# Fitting a nanobody to an Orientia phosphoramidase

How do you grip a surface that mixes oily side chains with so many polar ones? Burying a hydroxyl or an amide costs it its water, so a binder must offer hydrogen bonds in return while covering the nonpolar patches. This site on purine nucleoside phosphoramidase from Orientia poses that problem across a helix face, strands and loops.

The target: MSIVTKSLSYDRNNVFAKILRNELSANIVYKDNKILAFHDINPIASTHILVIPNGEYIDYCDFLSKASSDDICHYFSTINSMVKQFKLDQSGFKLVTHNGKGGGQEIPHFHTHIISNQKIESN

The starting nanobody: EVQLVESGGGLVQPGGSLRLSCTTSTSLFKELFMGWYRQAPGKQRELVASIMVDGLTNYADSMKGRFTISRDNARNTVFLEMNNLTTEDTAVYYCNALRQTGKYKVEEYWGQGTQVTVSS

The predicted pose of the binder on its target:
């Protein structure tokens, strides 16, 4: 029954998993051993960045339930550091997570959108 | 263009310590996401540590608290302090930087590397 598919195991063939394995390219913004951040290929604003944990978490609830406290802290602390480094906190930004089918989640790998009308370019 | 110059590598005995430095030639230092990678013979290049402008750090789990990354914004320099080294730490260590250079454009920069050899 597909109604409960979000409780199933992680699908390693999703697009974000392929990006993490370097099987698909992405325009990387930040990376470390726990997190990857990259530009959304179909942006809806001047800045549209996706942030994903490297670990295999299907959605928000899966991440908060299975990741260590240190990894959860690092994930959100890194987002905070990125928005400050890009000065997105000056004009404002949105953090958005679409969770589950009803929330509009299309890729079954937990991710957060950073969305801002402010540019993050350097010269 | 961003240029990264590593120094501080060398030969050290097991249990010893080294401090690596990575200096950038650019006034854009505060715009860079910086880190250290290493590559042992026959292995893939792997992240060792990274540091953000605000001081947030991250370390590969295998470093086990032996390595410390830090930055000196006045000198445009990032450091890697490596303690209690073992032969498994023998590798070329590379400084890495990511820079946003335009709308949806990122560039990745690598230093030439500095050799660290842990041998008795």
């Amino acid at each position: 029954m597909s109604i409960v598919t979000k409780s199933l195991s992680y699908d390693r063939n999703n697009v974000f998993a392929k990006i993490l394995r370097n099987e698909l390219s992405a325009n990387i913004v930040y990376k470390d051993n726990k997190i990857l951040a990259f530009h959304d290929i179909n942006p809806i604003a001047s800045t549209h960045i996706l942030v994903i944990p490297n670990g295999e978490y299907i959605d928000y609830c899966d991440f908060l339930s299975k990741a260590s406290s240190d990894d959860i802290c690092h994930y959100f602390s890194t987002i905070n550091s990125m928005v400050k480094q890009f000065k997105l906190d000056q004009s404002g930004f949105k953090l958005v997570t679409h969770n589950g089918k009803g929330g509009g989640q299309e890729i079954p790998h937990f991710h957060t959108h950073i969305i801002s009308n402010q540019k993050i370019e350097s010269n | 263009e961003v240029q990264l110059v590593e120094s501080g590598g060398g030969l050290v005995q097991p249990g010893g310590s080294l401090r690596l430095s990575c200096t950038t030639s650019t006034s854009l230092f505060k715009e860079l996401f910086m880190g250290w990678y290493r590559q042992a013979p026959g292995k893939q290049r792997e992240l060792v540590a990274s540091i953000m402008v605000d001081g947030l750090t991250n370390y590969a789990d295998s470093m086990k608290g032996r390595f410390t990354i830090s930055r000196d914004n006045a000198r445009n320099t990032v450091f890697l302090e490596m303690n209690n080294l073992t032969t498994e730490d023998t590798a070329v260590y590379y400084c890495n930087a990511l820079r946003q250079t335009g709308k949806y454009k990122v560039e990745e920069y690598w230093g030439q590397g500095t050799q660290v050899t842990v041998s008795s």

Every structure and binding effect here is computed, and none has been measured. Numbering runs sequentially along each chain, without an antibody scheme. All swaps are in the nanobody, and each mutant is compared with the parent sequence, meaning the best design so far.

## 1. What does L56F do in CDR2?

Prediction: The mutant outperforms the starting design in silico. Leucine rests on the target helix at S77 and T78, while phenylalanine also reaches H74 and S81. A broad ring probably covers these small polar side chains more fully. L56F enters the parent sequence.

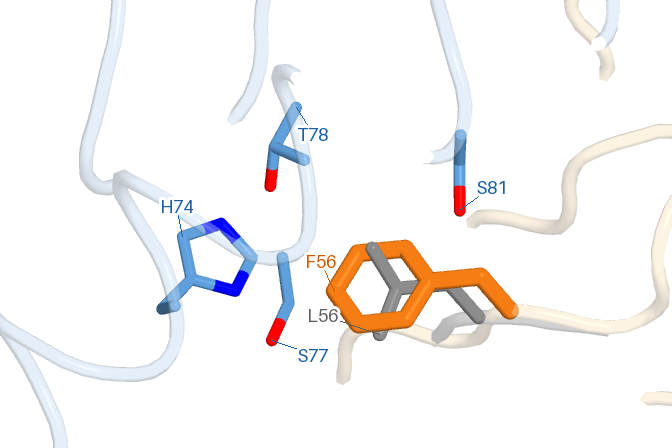
L56F beside target H74, S77, T78 and S81, with the old side chain gray, the new one orange and target residues blue. The close-ups each come from a single predicted structure, whose polar contacts are dashed; some don't hold up in repeat predictions, and the text doesn't count them.

## 2. What happens with M52K, L98Q and R99Q?

Prediction: Affinity falls sharply in the model, and no reliable pose emerges. In the parent, M52 of CDR2 lies against target Y30, S81 and M82. In CDR3, L98 touches target Y30 and R99 hydrogen-bonds to S122. A charge in methionine's oily niche could be costly, but these swaps cannot be judged separately.

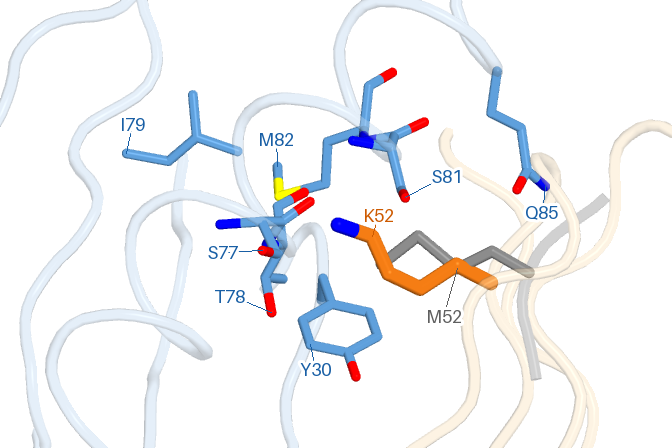
M52K laid onto the parent's pose, near target Y30, S81 and M82.

## 3. How do E31T, D54N and G102F fare?

Prediction: The modelled interaction gets much weaker, with no dependable placement. The parent's E31, in CDR1, hydrogen-bonds to target S122, D54 bonds to target S81 and forms a salt bridge with K84, and G102 of CDR3 grazes target E121. Any of the swaps could be responsible.

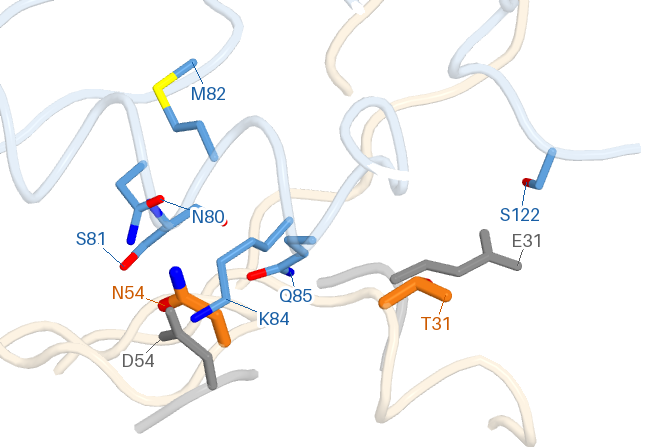
D54N and E31T laid onto the parent's pose, near target S81, K84 and S122.

## 4. What about G102S alone?

Prediction: It underperforms by a wide margin in silico. Glycine only brushes target E121, and serine finds no lasting partner. Nearby, the binder's Q100 loses target V29 and F86, and Y104 loses P43. Perhaps CDR3 needs a backbone shape that glycine adopts most easily.

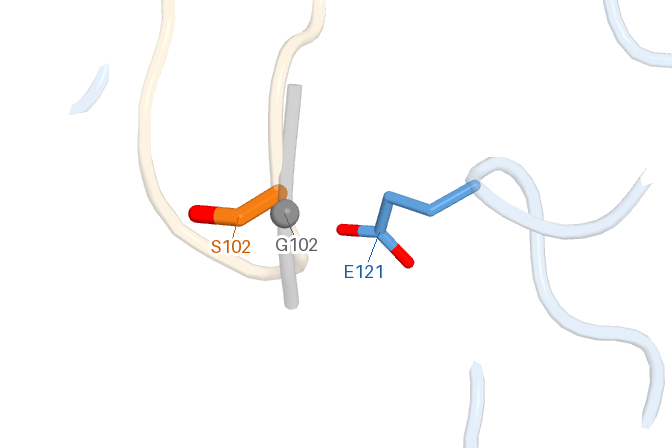
G102S near target E121.

## 5. What follows from F56P?

Prediction: Affinity is predicted to be far lower, and the pose is uncertain. Proline cannot match phenylalanine's reach from target H74 to S81, and its constrained backbone may also distort CDR2.

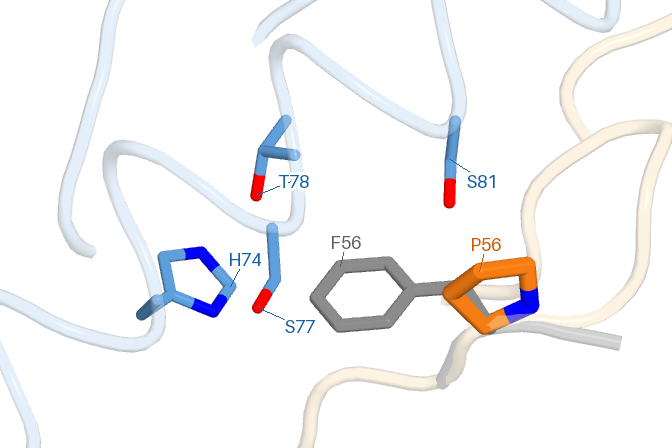
F56P laid onto the parent's pose, beside target H74, S77, T78 and S81.

## 6. How does L32R play out in CDR1?

Prediction: The modelled interaction gets far weaker, with no trustworthy pose. L32 bonds to target Q85 through its backbone, which arginine could also do, so contacts do not explain the drop. Leucine may help shape its own loop.

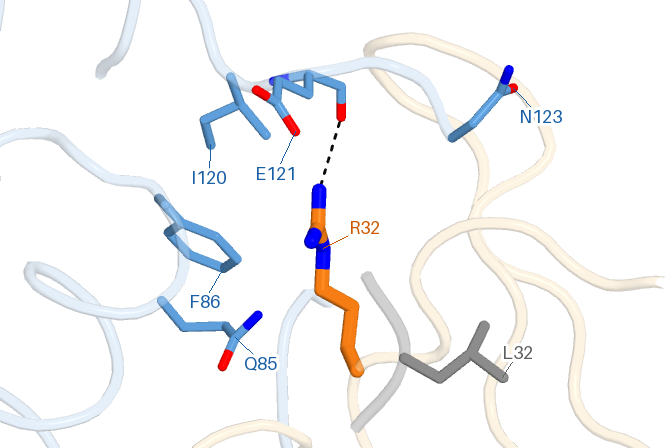
L32R near target Q85, F86 and I120.

## 7. What do F56R, K103R and V106A do together?

Prediction: Computed affinity is about unchanged. R56 trades the ring's broad coverage for hydrogen bonds to target H74 and T78, while still touching S77. In CDR3, R103 turns a glancing contact with target E121 into a salt bridge, and A106 largely gives up valine's hold on target N27 and I28. Gains and losses may cancel, and the parent sequence stays.

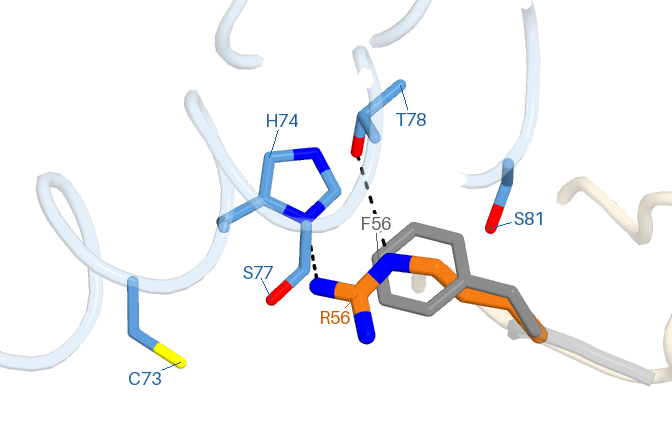
F56R beside target H74, S77, T78 and S81.

## 8. Where do F56S, Q100Y and Y104H lead?

Prediction: Modelled affinity falls steeply, and the binder cannot be placed with confidence. Besides removing the ring from the helix, this mutant alters both Q100, which bonds to target H39 and touches V29, F86 and I120, and Y104, which lies on target H39 and P43. No single swap can be blamed.

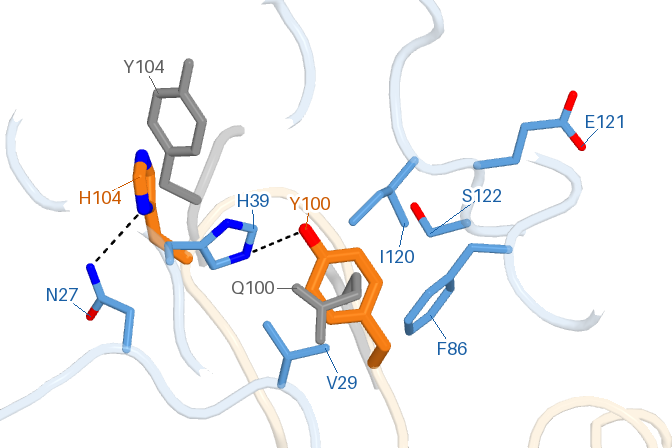
Q100Y and Y104H near target V29, H39, F86 and I120.

## 9. What comes of D54N, T101V and V106T?

Prediction: Computed affinity rises. Threonine keeps valine's branched shape but adds a hydroxyl: T106 holds target N27 and I28, reaches V29, and makes hydrogen bonds with N27 and the I28 backbone. N54 gives up the salt bridge to target K84 and only skims S81, while V101 grazes target E121 instead of S122.

T106 is a plausible source of the gain, though it is not tested alone. All three swaps join the parent sequence.

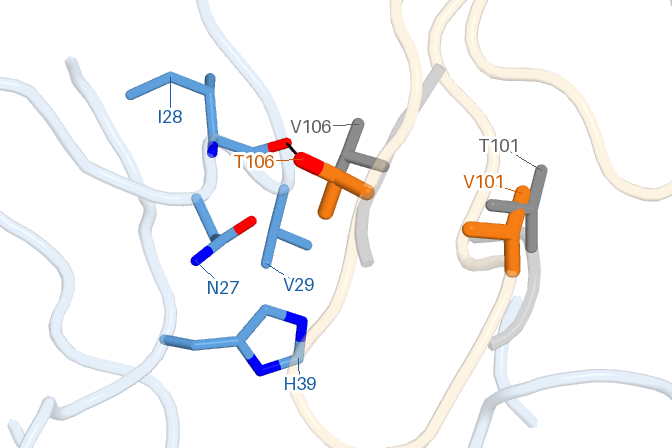
V106T and T101V, with target N27, I28, V29 and H39.

## 10. What does the charge reversal E31R do?

Prediction: The modelled interaction gets weaker. Arginine exchanges glutamate's hydrogen bond to target S122 for a salt bridge with E121, while the binder's Q100 loses target V29 and E121. An exposed ion pair competes with water and may not repay that rearrangement in this parent.

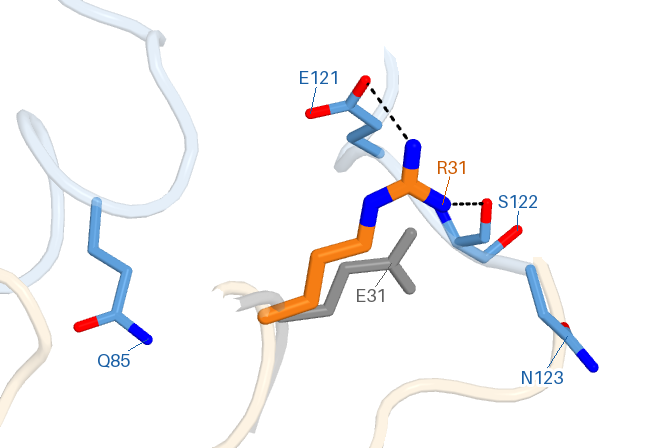
E31R near target E121, S122 and N123.

## 11. How does K105Y fare in CDR3?

Prediction: The mutant greatly underperforms in silico. Lysine skims target N27 and H39, and tyrosine skims only H39. The binder's Q100 loses target V29 and F86, and Y104 loses its bond to the A45 backbone. In this parent, the swap seems to unsettle its neighbors.

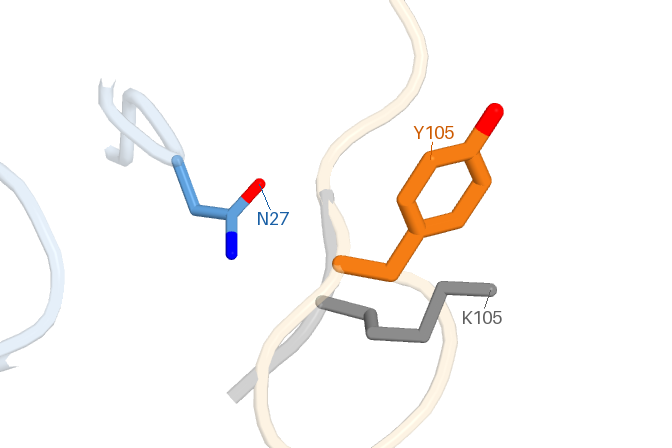
K105Y near target N27.

## 12. What happens with E31R, L32S and G102S?

Prediction: Affinity comes out much lower in the model. R31 touches target N123 instead of bonding to S122, S32 loses the backbone bond to target Q85, and S102 grazes target H39 and S122 rather than E121. The binder's Y104 lets go of H39 and A45. G102S and E31R have each lowered predicted affinity alone, so the share due to L32S is unclear.

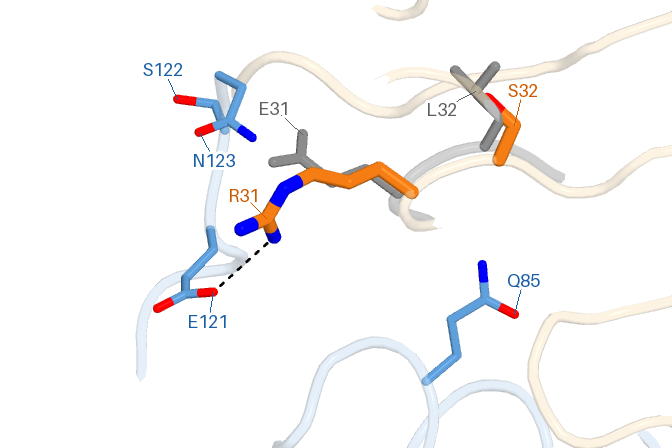
E31R and L32S near target Q85, E121, S122 and N123.

## 13. What about N54W, F56V and K103S?

Prediction: The modelled interaction weakens greatly. W54 gains contact with target S81 and K84, and S103, in place of a loosely engaged lysine, bonds through its backbone to target H39. But V56 keeps only S77 from phenylalanine's footprint, and the binder's L32 and V53 lose backbone bonds to Q85. New bulk at 54 apparently does not offset these losses.

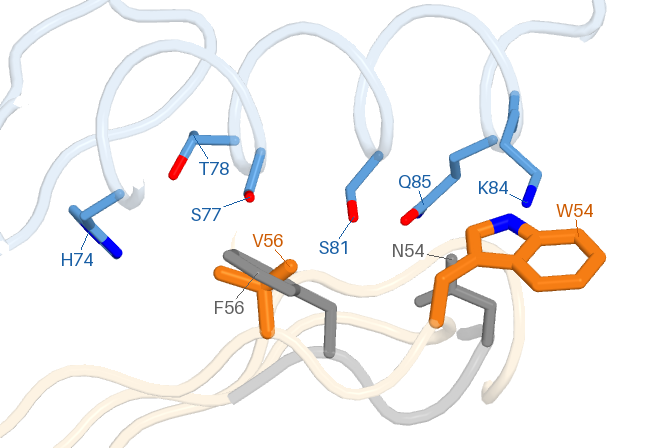
F56V and N54W along the target helix from H74 to Q85.

## 14. How do E31R, N58A and K105Y behave together?

Prediction: This mutant outperforms its parent in silico. R31 now bonds to the backbone of target S122 and N123, and Y105 settles against target N27. In CDR2, A58 keeps contact with target D32 but drops asparagine's contact with H74 and its bond to N33. The binder's M52 and N54 newly engage target Q85, and N54 bonds to the S81 backbone.

E31R and K105Y each lowered predicted affinity alone, so context matters. The smaller residue at 58 may let the binder reseat, but N58A is never isolated. All three are carried forward.

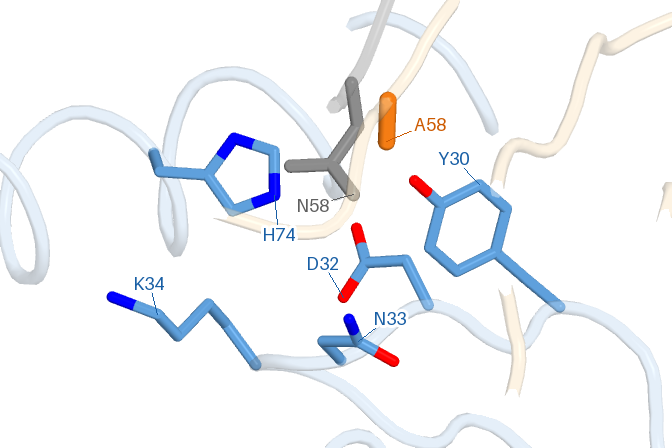
N58A near target D32, N33 and H74.

## 15. What do F56L, Q100N and Y105K do?

Prediction: Computed affinity falls a long way. L56 keeps target H74, S77 and T78 but misses Y30 and S81, both of which the ring now reaches. The shorter N100 bonds to the target's V29 backbone instead of H39 and I28, and K105 loses N27. Both CDR2 and CDR3 lose contacts, so the cause may be shared.

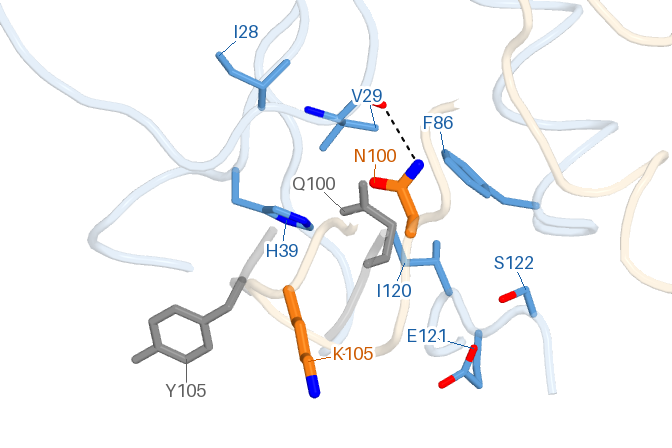
Q100N and Y105K, with target I28, V29, H39 and I120.

## 16. What is the effect of F56N?

Prediction: The modelled interaction is much weaker. Asparagine offers a hydrogen bond to target T78 in place of the ring's whole footprint, and the binder's M52 and N54 lose their new contacts with Q85. Coverage appears to matter more here than a small polar match.

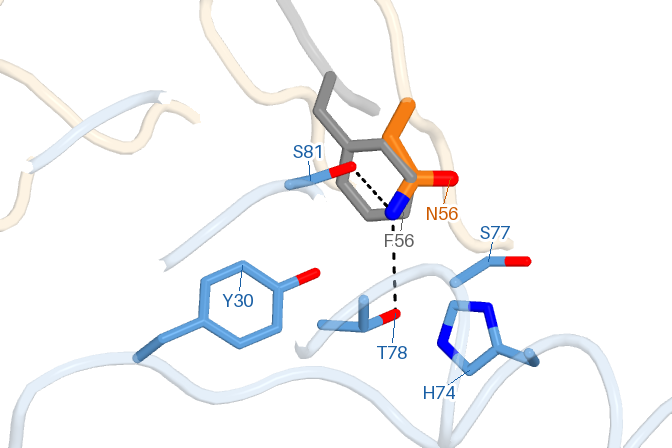
F56N beside target Y30, H74, S77, T78 and S81.

## What this target wants

The best design is mutant 14, carrying E31R, D54N, L56F, N58A, T101V, K105Y and V106T. Its predicted affinity is far higher than the starting design's, and its modelled interface is confident.

Its sequence: EVQLVESGGGLVQPGGSLRLSCTTSTSLFKRLFMGWYRQAPGKQRELVASIMVNGFTAYADSMKGRFTISRDNARNTVFLEMNNLTTEDTAVYYCNALRQVGKYYTEEYWGQGTQVTVSS

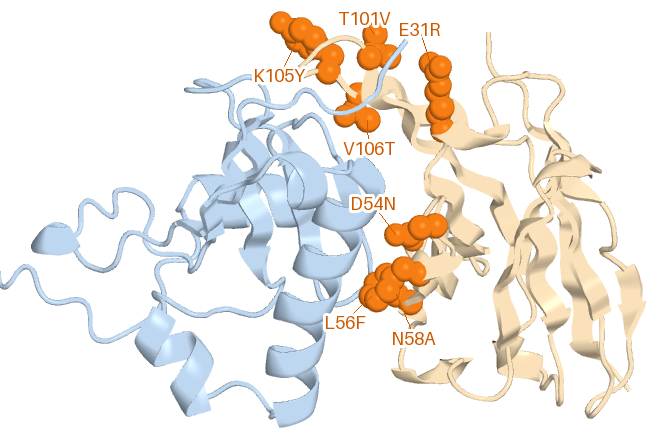
The final complex, with the target pale blue, the binder pale orange and side chains that differ from the start as orange spheres.

On the helix face, the predictions favor a large, flat side chain at binder position 56, with phenylalanine spanning target Y30, H74, S77, T78 and S81. Arginine holds level in one combination, while every smaller replacement accompanies a large predicted loss. Beside it, the binder's oily M52 covers target Y30 and M82, and N54 bonds to S81 and Q85.

In CDR3, the favored design uses glutamine at 100 to reach target H39, tyrosine at 104 to cover H39 and P43, and threonine at 106 to bond with N27 and I28. The binder's R31, A58 and Y105 are supported only as a set.

The models argue against replacing the binder's G102, putting arginine at 32, or adding R31 or Y105 alone. They also suggest caution with a charge at 52, and with counting on an exposed salt bridge to target E121 to make up for lost packing.